# Sequence changes in an 80-residue minibinder against a DUF4440 domain-containing protein

The target is a DUF4440 domain-containing protein from Cyanophyceae.

Target sequence: MNVFAEFDGDEELSPNRWGMRYGKIMSQNKNKNIDNAISMKKIIQDLEECIRKAQLSNDVNTLDELISNQLQFVFLDGSVASKSDDLEAHRNKIVIFHSITFTDQIIQTFENLATVTVKAEISGTMNGQSFHGYYRYGRTWAMLNGQWQLIAGNVVQLPESHK

Starting minibinder: MDLENLSLEEFEELVRRYESDPDVSLSQLVRAIRVAFRVKRSRSPEDQPRYKELIKRLAQRLIEEAGGDPAAVAPKIPFV

Modelled complex:
């Protein structure tokens, strides 16, 4: 049965009555809203995998598509980096990643936003010198103009003794 | 000081000053690296190798200021 067809003639779209009419729709669309939240978590999981792979391969074109032009990202020194800072770092290849492993990933979804925290075990080279470290990333994704984009984030270093 | 407006020669002098300065900070080194990344791409092709070498020198000093541990400073080079 199509809930919207059943109630189309009697429904009111005002914000105050949207909650009450929304309640009727919600009782029949509750599974759809749950399915949308599960589907959105899957989308965000896929975006997180895309960014992991792009970092590993220095895929500037994919990063350019994923990152908002208005990105604000807070780094370990407290500085705030832009999209251009991130892309230029990849173009210059001063850091090259050999392995990035995500664990303890937490995704929270909202209508047009998602927040992620994730532990990252990273190995690679910096200026030709090998490194291995543990970090926690925070990322905020937003649906902007029909496209999920990274709009904010931060990173902290974790102690080596904490996996 | 606006590092983005420095000539290549002025930027080379800045790097020499930072390398000899026992008090240079991690923030100064990171900022200089980020500026060099942006400036290098907009400069003539014949100057780009010299910027590349300056970036490597700054990155080496950054690792030294972190006690020789690249893991402590690698994420200060932006990676989202």
């Amino acid at each position: 049965m199509n809930v919207f067809a059943e109630f189309d003639g009697d429904e009111e779209l005002s914000p105050n009555r949207w909650g009450m009419r929304y309640g009727k729709i919600m009782s029949q669309n509750k599974n759809k809203n749950i399915d949308n939240a599960i589907s959105m978590k899957k989308i965000i999981q896929d975006l997180e995998e895309c960014i992991r792979k792009a970092q590993l391969s220095n895929d500037v074109n994919t990063l350019d598509e994923l990152i908002s032009n208005q990105l604000q990202f807070v780094f370990l020194d407290g500085s705030v980096a832009s999209k251009s800072d991130d892309l230029e770092a990849h173009r210059n290849k001063i850091v090259i990643f050999h392995s990035i492993t995500f664990t303890d990933q937490i995704i929270q979804t909202f209508e047009n936003l998602a927040t992620v925290t994730v532990k990252a075990e990273i190995s690679g080279t910096m200026n030709g010198q090998s490194f291995h470290g543990y970090y926690r990333y925070g990322r905020t994704w937003a649906m902007l103009n029909g496209q999920w984009q990274l709009i904010a984030g931060n990173v902290v270093q974790l102690p080596e003794s904490h996996k | 000081m606006d590092l983005e407006n420095l000539s290549l020669e002025e930027f080379e002098e800045l790097v020499r000053r930072y390398e000899s300065d026992p008090d240079v900070s991690l923030s100064q080194l990171v900022r200089a690296i980020r500026v060099a990344f942006r400036v290098k791409r907009s400069r003539s092709p014949e100057d780009q190798p010299r910027y590349k070498e300056l970036i490597k020198r700054l990155a080496q000093r950054l690792i030294e200021e972190a006690g020789g541990d690249p893991a402590a400073v690698a994420p200060k080079i932006p990676f989202v």

Every structure and every outcome below is computed, and no binding measurement stands behind any of them.

## R41→M

R41 is in the binder's helix 2. In the starting design it forms a salt bridge with target E88 and lies against target R91, whose like charge is close by. The change swaps this charged side chain for methionine, which is flexible and uncharged.

The mutant underperforms the starting design in silico. M41 keeps only a marginal contact with target E88, and the salt bridge is gone. The likely reason is that methionine can't replace the charge pairing with E88. The starting design remains the best design so far.

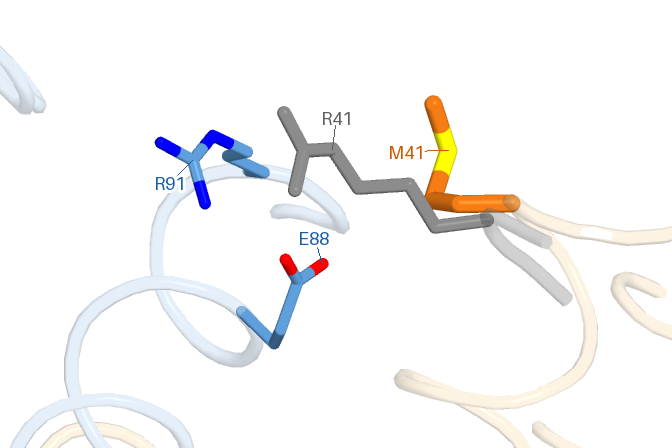
Close-up of R41→M with target residues E88 and R91; the old side chain is gray, the new one orange and the target's residues blue. These views use one predicted model apiece and draw its polar contacts as dashes; the discussion ignores those that don't recur across predictions.

## F37→R

F37, also in helix 2, lies against target E88, A89, N92 and I94. The change puts a long, positively charged arginine where a flat aromatic ring was.

This one is predicted to be strongly damaging. R37 still reaches target E88, A89 and N92 but loses I94. Elsewhere, binder K40 loses its H-bond to target N92 and I77 loses its contact with target V95. A plausible reading is that a charged side chain is a poor substitute for a nonpolar one beside A89 and I94, even with the acidic E88 nearby. F37 stays.

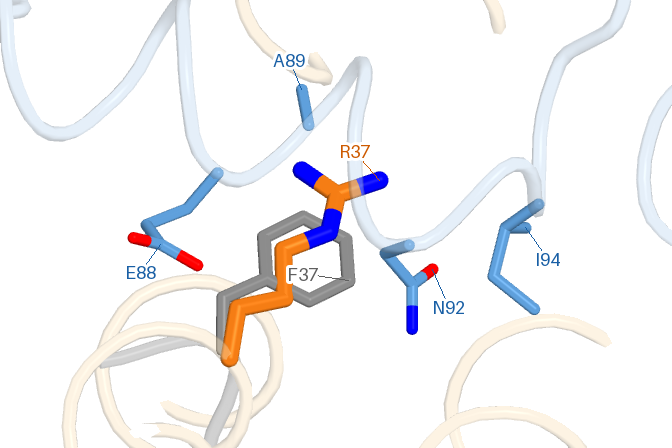
Close-up of F37→R with target residues E88, A89, N92 and I94.

## V30→A and R41→D

Two changes in helix 2 come together. V30 has only a slight contact with target D77, and alanine trims it. R41, the partner of target E88, becomes aspartate, so its charge is reversed.

The double mutant comes out behind in the prediction. A30 keeps the same slight contact with D77, while D41 now sits near E88 with a like charge. Repulsion between those two acids probably contributes, though the pair of changes can't be separated here. R41→M, which also removes the salt bridge, lost ground too. The starting design still leads.

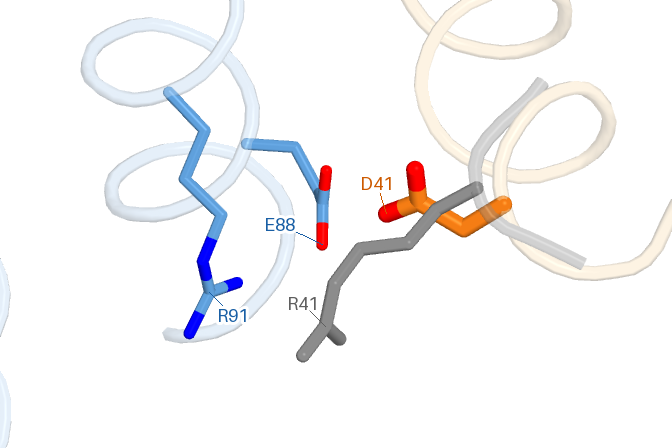
Close-up of R41→D with target residues E88 and R91.

## R34→P and I77→E

R34 in helix 2 makes an H-bond to target S79, and I77 in helix 4 rests against target V95. The first becomes proline, the second glutamate.

The prediction puts this mutant far behind. The model doesn't settle on a reliable placement for the binder, so there are no new contacts to interpret. Proline tends to disrupt helices, and glutamate brings charge to a nonpolar contact; either could be responsible, or both. Neither change is kept.

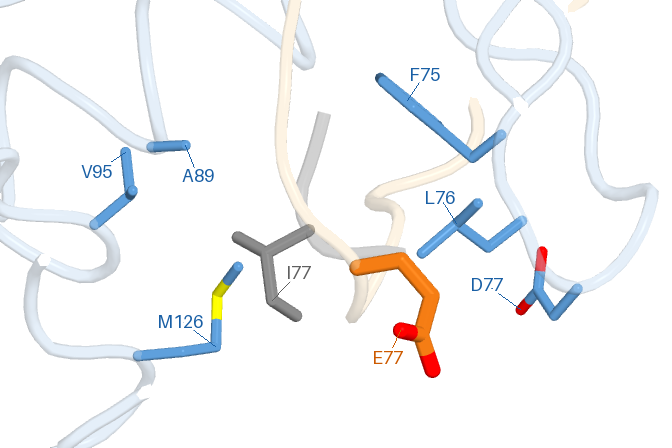
Close-up of I77→E with target residues F75, L76, D77, A89, V95 and M126.

## F37→R and A59→Q

Arginine returns at position 37, in place of the phenylalanine that touches target E88, A89, N92 and I94. This time it comes with a change in helix 3: A59, a small residue against target N127, becomes the larger, polar glutamine.

The pair underperforms by a wide margin in silico, and again the binder has no dependable predicted placement. Arginine at 37 scored far behind by itself, so it probably accounts for much of this. What glutamine does at 59 can't be told from this mutant. The starting design carries on unchanged.

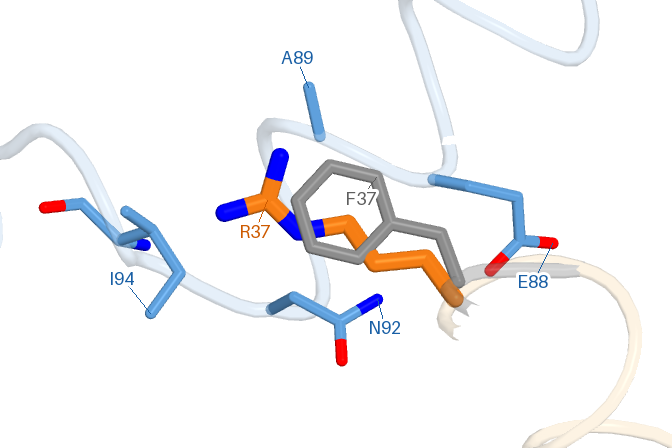
Close-up of F37→R, laid onto the earlier design's pose, with target residues E88, A89, N92 and I94.

## K56→F

K56 in helix 3 makes an H-bond to target N127 through its backbone, not its side chain. Phenylalanine replaces the charged chain with a bulky aromatic one.

The change is predicted to be tolerated, with no real difference from the best design so far. F56 keeps the backbone H-bond and adds side-chain contact with N127. Binder P70 gains contacts with target M126 and Q129, while I55 loses I94 and I77 loses V95. These gains and losses may roughly cancel. K56 is retained.

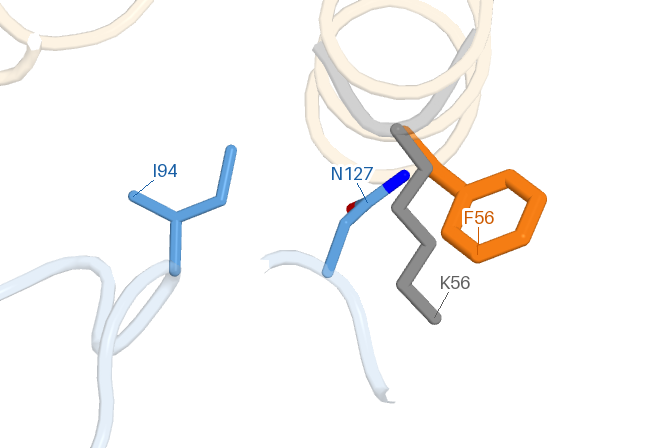
Close-up of K56→F with target residues I94 and N127.

## F37→G

Here the side chain at position 37 is removed altogether. F37 covers target E88, A89, N92 and I94; glycine has nothing to cover them with.

The mutant comes out behind in the prediction, though not by as much as F37→R did. G37 only grazes target E88 and N92. Lost nonpolar contact is the simplest explanation, and glycine's tendency to loosen helices may add to it. F37 stays in place.

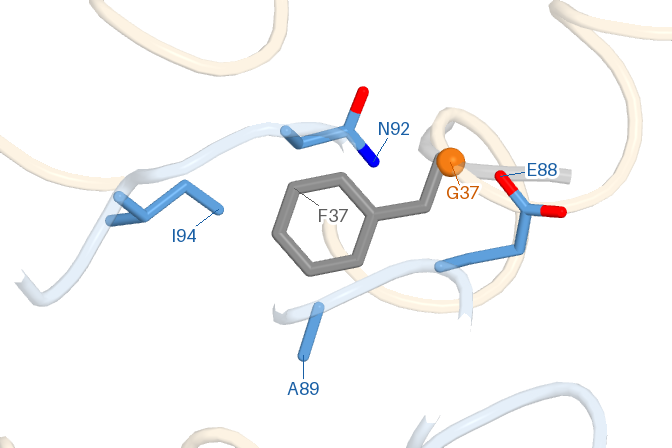
Close-up of F37→G with target residues E88, A89, N92 and I94.

## I55→E

I55 in helix 3 sits against target I94, one nonpolar side chain against another. Glutamate is longer and negatively charged.

This change is predicted to be severely damaging, and the model no longer gives a trustworthy placement for the binder. Burying a charge against isoleucine is unfavorable, which probably explains much of the drop. I55 is kept.

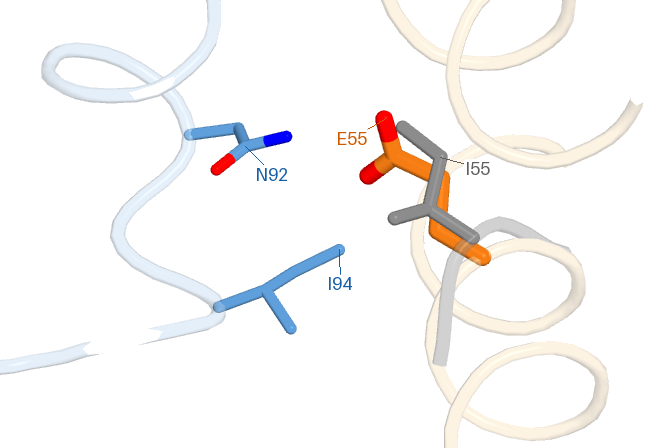
Close-up of I55→E with target residues N92 and I94.

## K56→T

Position 56 is tried again, now with threonine, which is small, polar and uncharged. The residue it replaces contacts target N127 by a backbone H-bond.

The mutant performs level with the best design so far in silico. T56 makes the same backbone H-bond. Since lysine, phenylalanine and threonine all keep it and all rank alike, the side chain here seems to matter little. K56 remains.

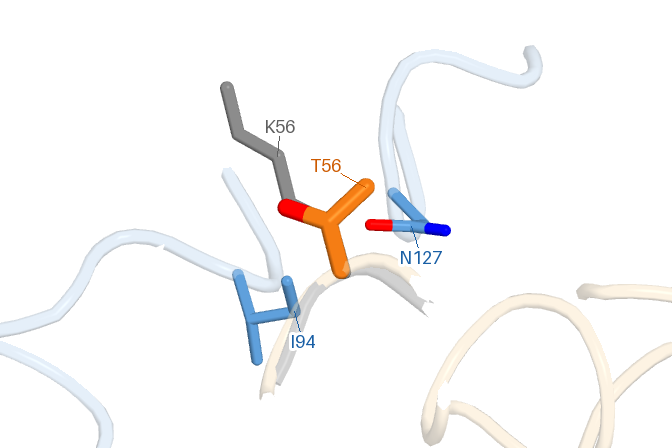
Close-up of K56→T with target residues I94 and N127.

## K40→S

K40 in helix 2 makes an H-bond to target N92. Serine is much shorter and has no charge.

The change is predicted to be tolerated, with hardly any shift either way. S40 has no lasting contact with the target, while binder I55 picks up contact with N92. The H-bond from K40 therefore looks dispensable in the model. K40 is left as it was.

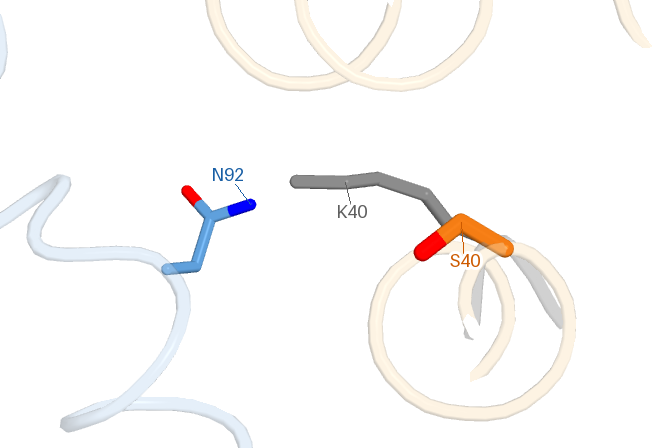
Close-up of K40→S with target residue N92.

## F37→M and K52→Q

Methionine replaces the phenylalanine at position 37 that touches target E88, A89, N92 and I94. In helix 3, K52, which has no steady contact with the target, becomes glutamine.

The double mutant outperforms the starting design by a wide margin in silico. M37 stays against E88, A89 and N92, and Q52 forms an H-bond to N92. Binder I55 also gains contact with N92, and F79 gains a backbone H-bond to target D86, while K40 loses its H-bond to N92. Methionine may suit this patch because it is nonpolar yet flexible, but the two changes were never tested apart, so neither can claim the gain. Both are carried forward in the new best design.

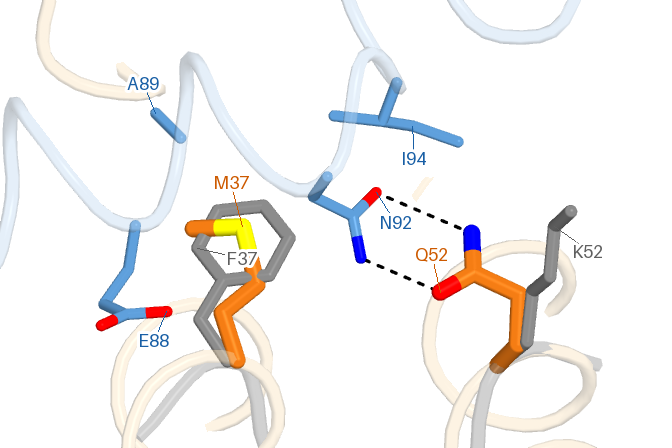
Close-up of F37→M and K52→Q with target residues E88, A89, N92 and I94.

## P78→A

P78 is in the loop after helix 4, where it touches target F75, A81, D85 and D86. Alanine is smaller and lacks proline's rigid ring.

The mutant comes out ahead in the prediction, by a clear but smaller step than the last. A78 now rests against target V95 and F97, binder K76 gains a salt bridge with target D77, and V80 reaches target I51. There are losses too: I55 loses N92, F79 loses a backbone H-bond to Y137, and V80 loses F73. Alanine may let the loop settle differently, but the mixed contacts don't prove it. A78 joins M37 and Q52 in the best design so far.

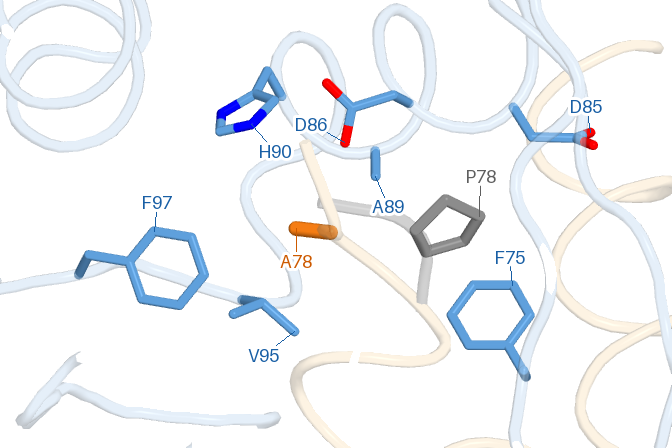
Close-up of P78→A with target residues F75, D85, D86, A89, H90, V95 and F97.

## R38→L and L62→I

R38 in helix 2 forms a salt bridge with target D85, and L62 in helix 3 lies against target M126. Leucine removes the charge at 38; isoleucine only reshapes the nonpolar chain at 62.

Together they are predicted to be tolerated, with no meaningful change. L38 sits against target S84 instead, and I62 still touches M126. Several small contacts shift, including gains for I55 and K76, which may make up for the lost salt bridge. Neither change is kept.

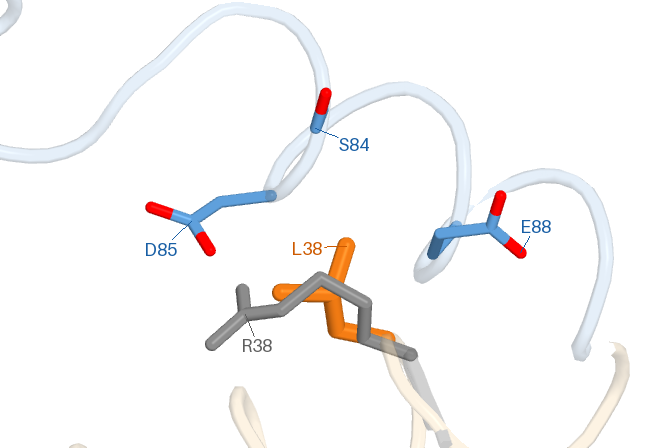
Close-up of R38→L with target residues S84, D85 and E88.

## R34→H and K76→R

R34 now lies against target D85, and K76 in helix 4 pairs with target D77. Histidine is shorter than arginine, while K76→R preserves the positive charge.

This mutant neither outperforms nor underperforms in silico. H34 keeps its contact with D85, and R76 keeps the salt bridge with D77 while also touching target F75. Conserved contacts fit an unchanged result. R34 and K76 stay.

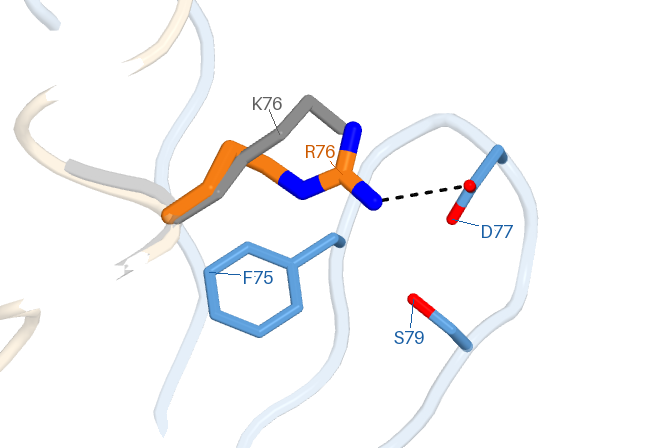
Close-up of K76→R with target residues F75, D77 and S79.

## D69→N and P75→L

D69, in the loop before helix 4, has no steady target contact, and asparagine removes its charge. P75 in helix 4 rests against target Y135; leucine is larger and more flexible.

The pair lands about even with the best design so far in the prediction. L75 reaches target F97, I122, Y135, Y137 and V155, and N69 only skims Q157. So much added nonpolar contact might be expected to help, and the contacts don't show why it doesn't. The best design is unchanged.

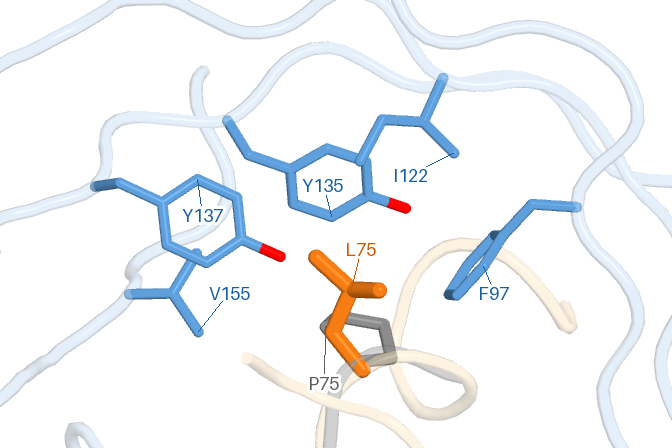
Close-up of P75→L with target residues F97, I122, Y135, Y137 and V155.

## L62→A

L62, which touches target M126, is cut back to alanine.

The change is predicted to be tolerated. A62 has no steady contact with the target, and binder K76 loses its salt bridge with D77, yet the ranking hardly moves. Other binder residues also touch M126, which may be why this contact can be spared. L62 is kept.

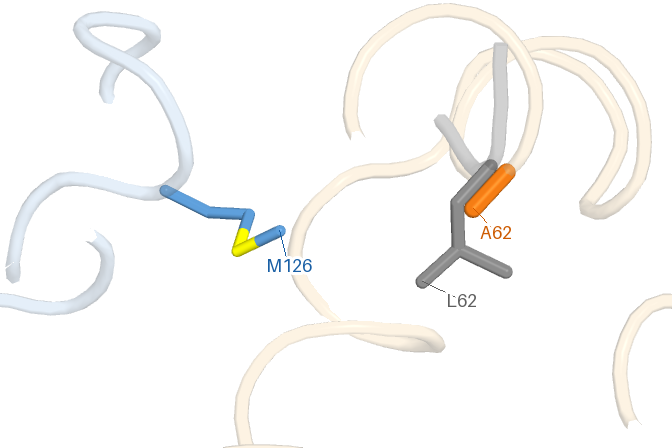
Close-up of L62→A with target residue M126.

## Q60→L

Q60 in helix 3 makes an H-bond to target Q129. Leucine is similar in size but can't form that bond through its side chain.

The mutant is predicted to be on a par with the best design so far. L60 makes only faint contact with target N127 and Q129, while binder I63 gains contact with Q129, which may offset the loss. Q60 stays.

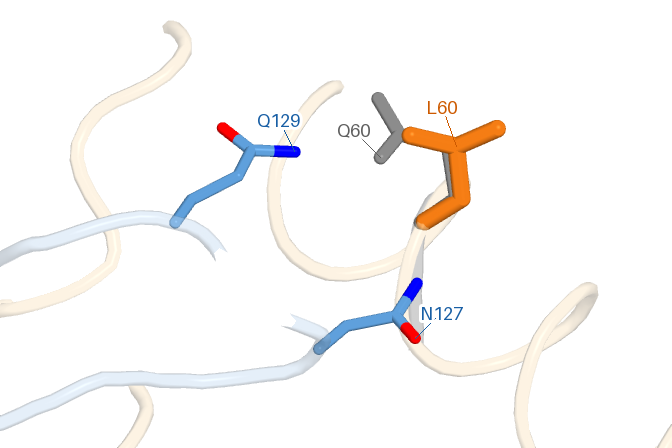
Close-up of Q60→L with target residues N127 and Q129.

## The best design and what this target wants

The overall best design is the starting minibinder with F37→M, K52→Q and P78→A, and it is predicted to be far better than the start.

Final design: MDLENLSLEEFEELVRRYESDPDVSLSQLVRAIRVAMRVKRSRSPEDQPRYQELIKRLAQRLIEEAGGDPAAVAPKIAFV

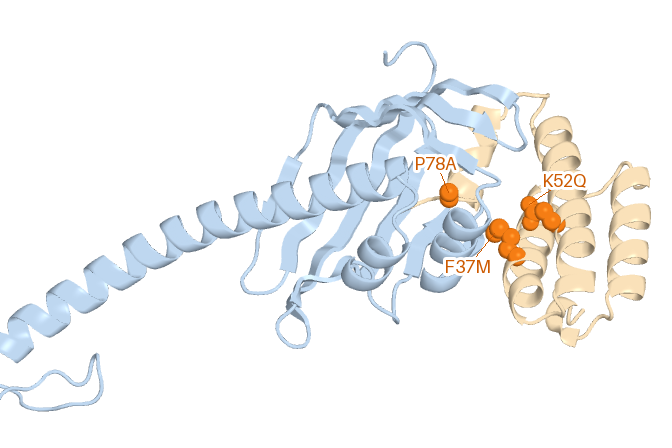
The whole final complex, with the target pale blue, the binder pale orange and the side chains that differ from the start shown as orange spheres.

The predictions favor a binder that meets the target's E88, A89, N92 and I94 with a nonpolar side chain at position 37. Methionine appears in the best design, though its gain came together with Q52; arginine and glycine both fell behind. Next to it, position 41 wants a positive charge for target E88: methionine lost ground, and so did aspartate, alongside V30→A.

Position 55 favors a nonpolar residue against target I94, and glutamate there is best avoided. The same caution probably holds for position 77 against target V95, although glutamate was tried there only together with a proline in helix 2. At position 78, alanine is favored over proline.

Other positions look more forgiving. Changes at 40, 56, 60 and 62 made little difference one at a time, and those at 34 (to histidine), 38, 69, 75 and 76 made little difference in pairs. These are the places where the predictions leave room to adjust other properties. A contact gained or lost is not a verdict by itself: P75→L added many without moving ahead, and L62→A gave one up without falling behind.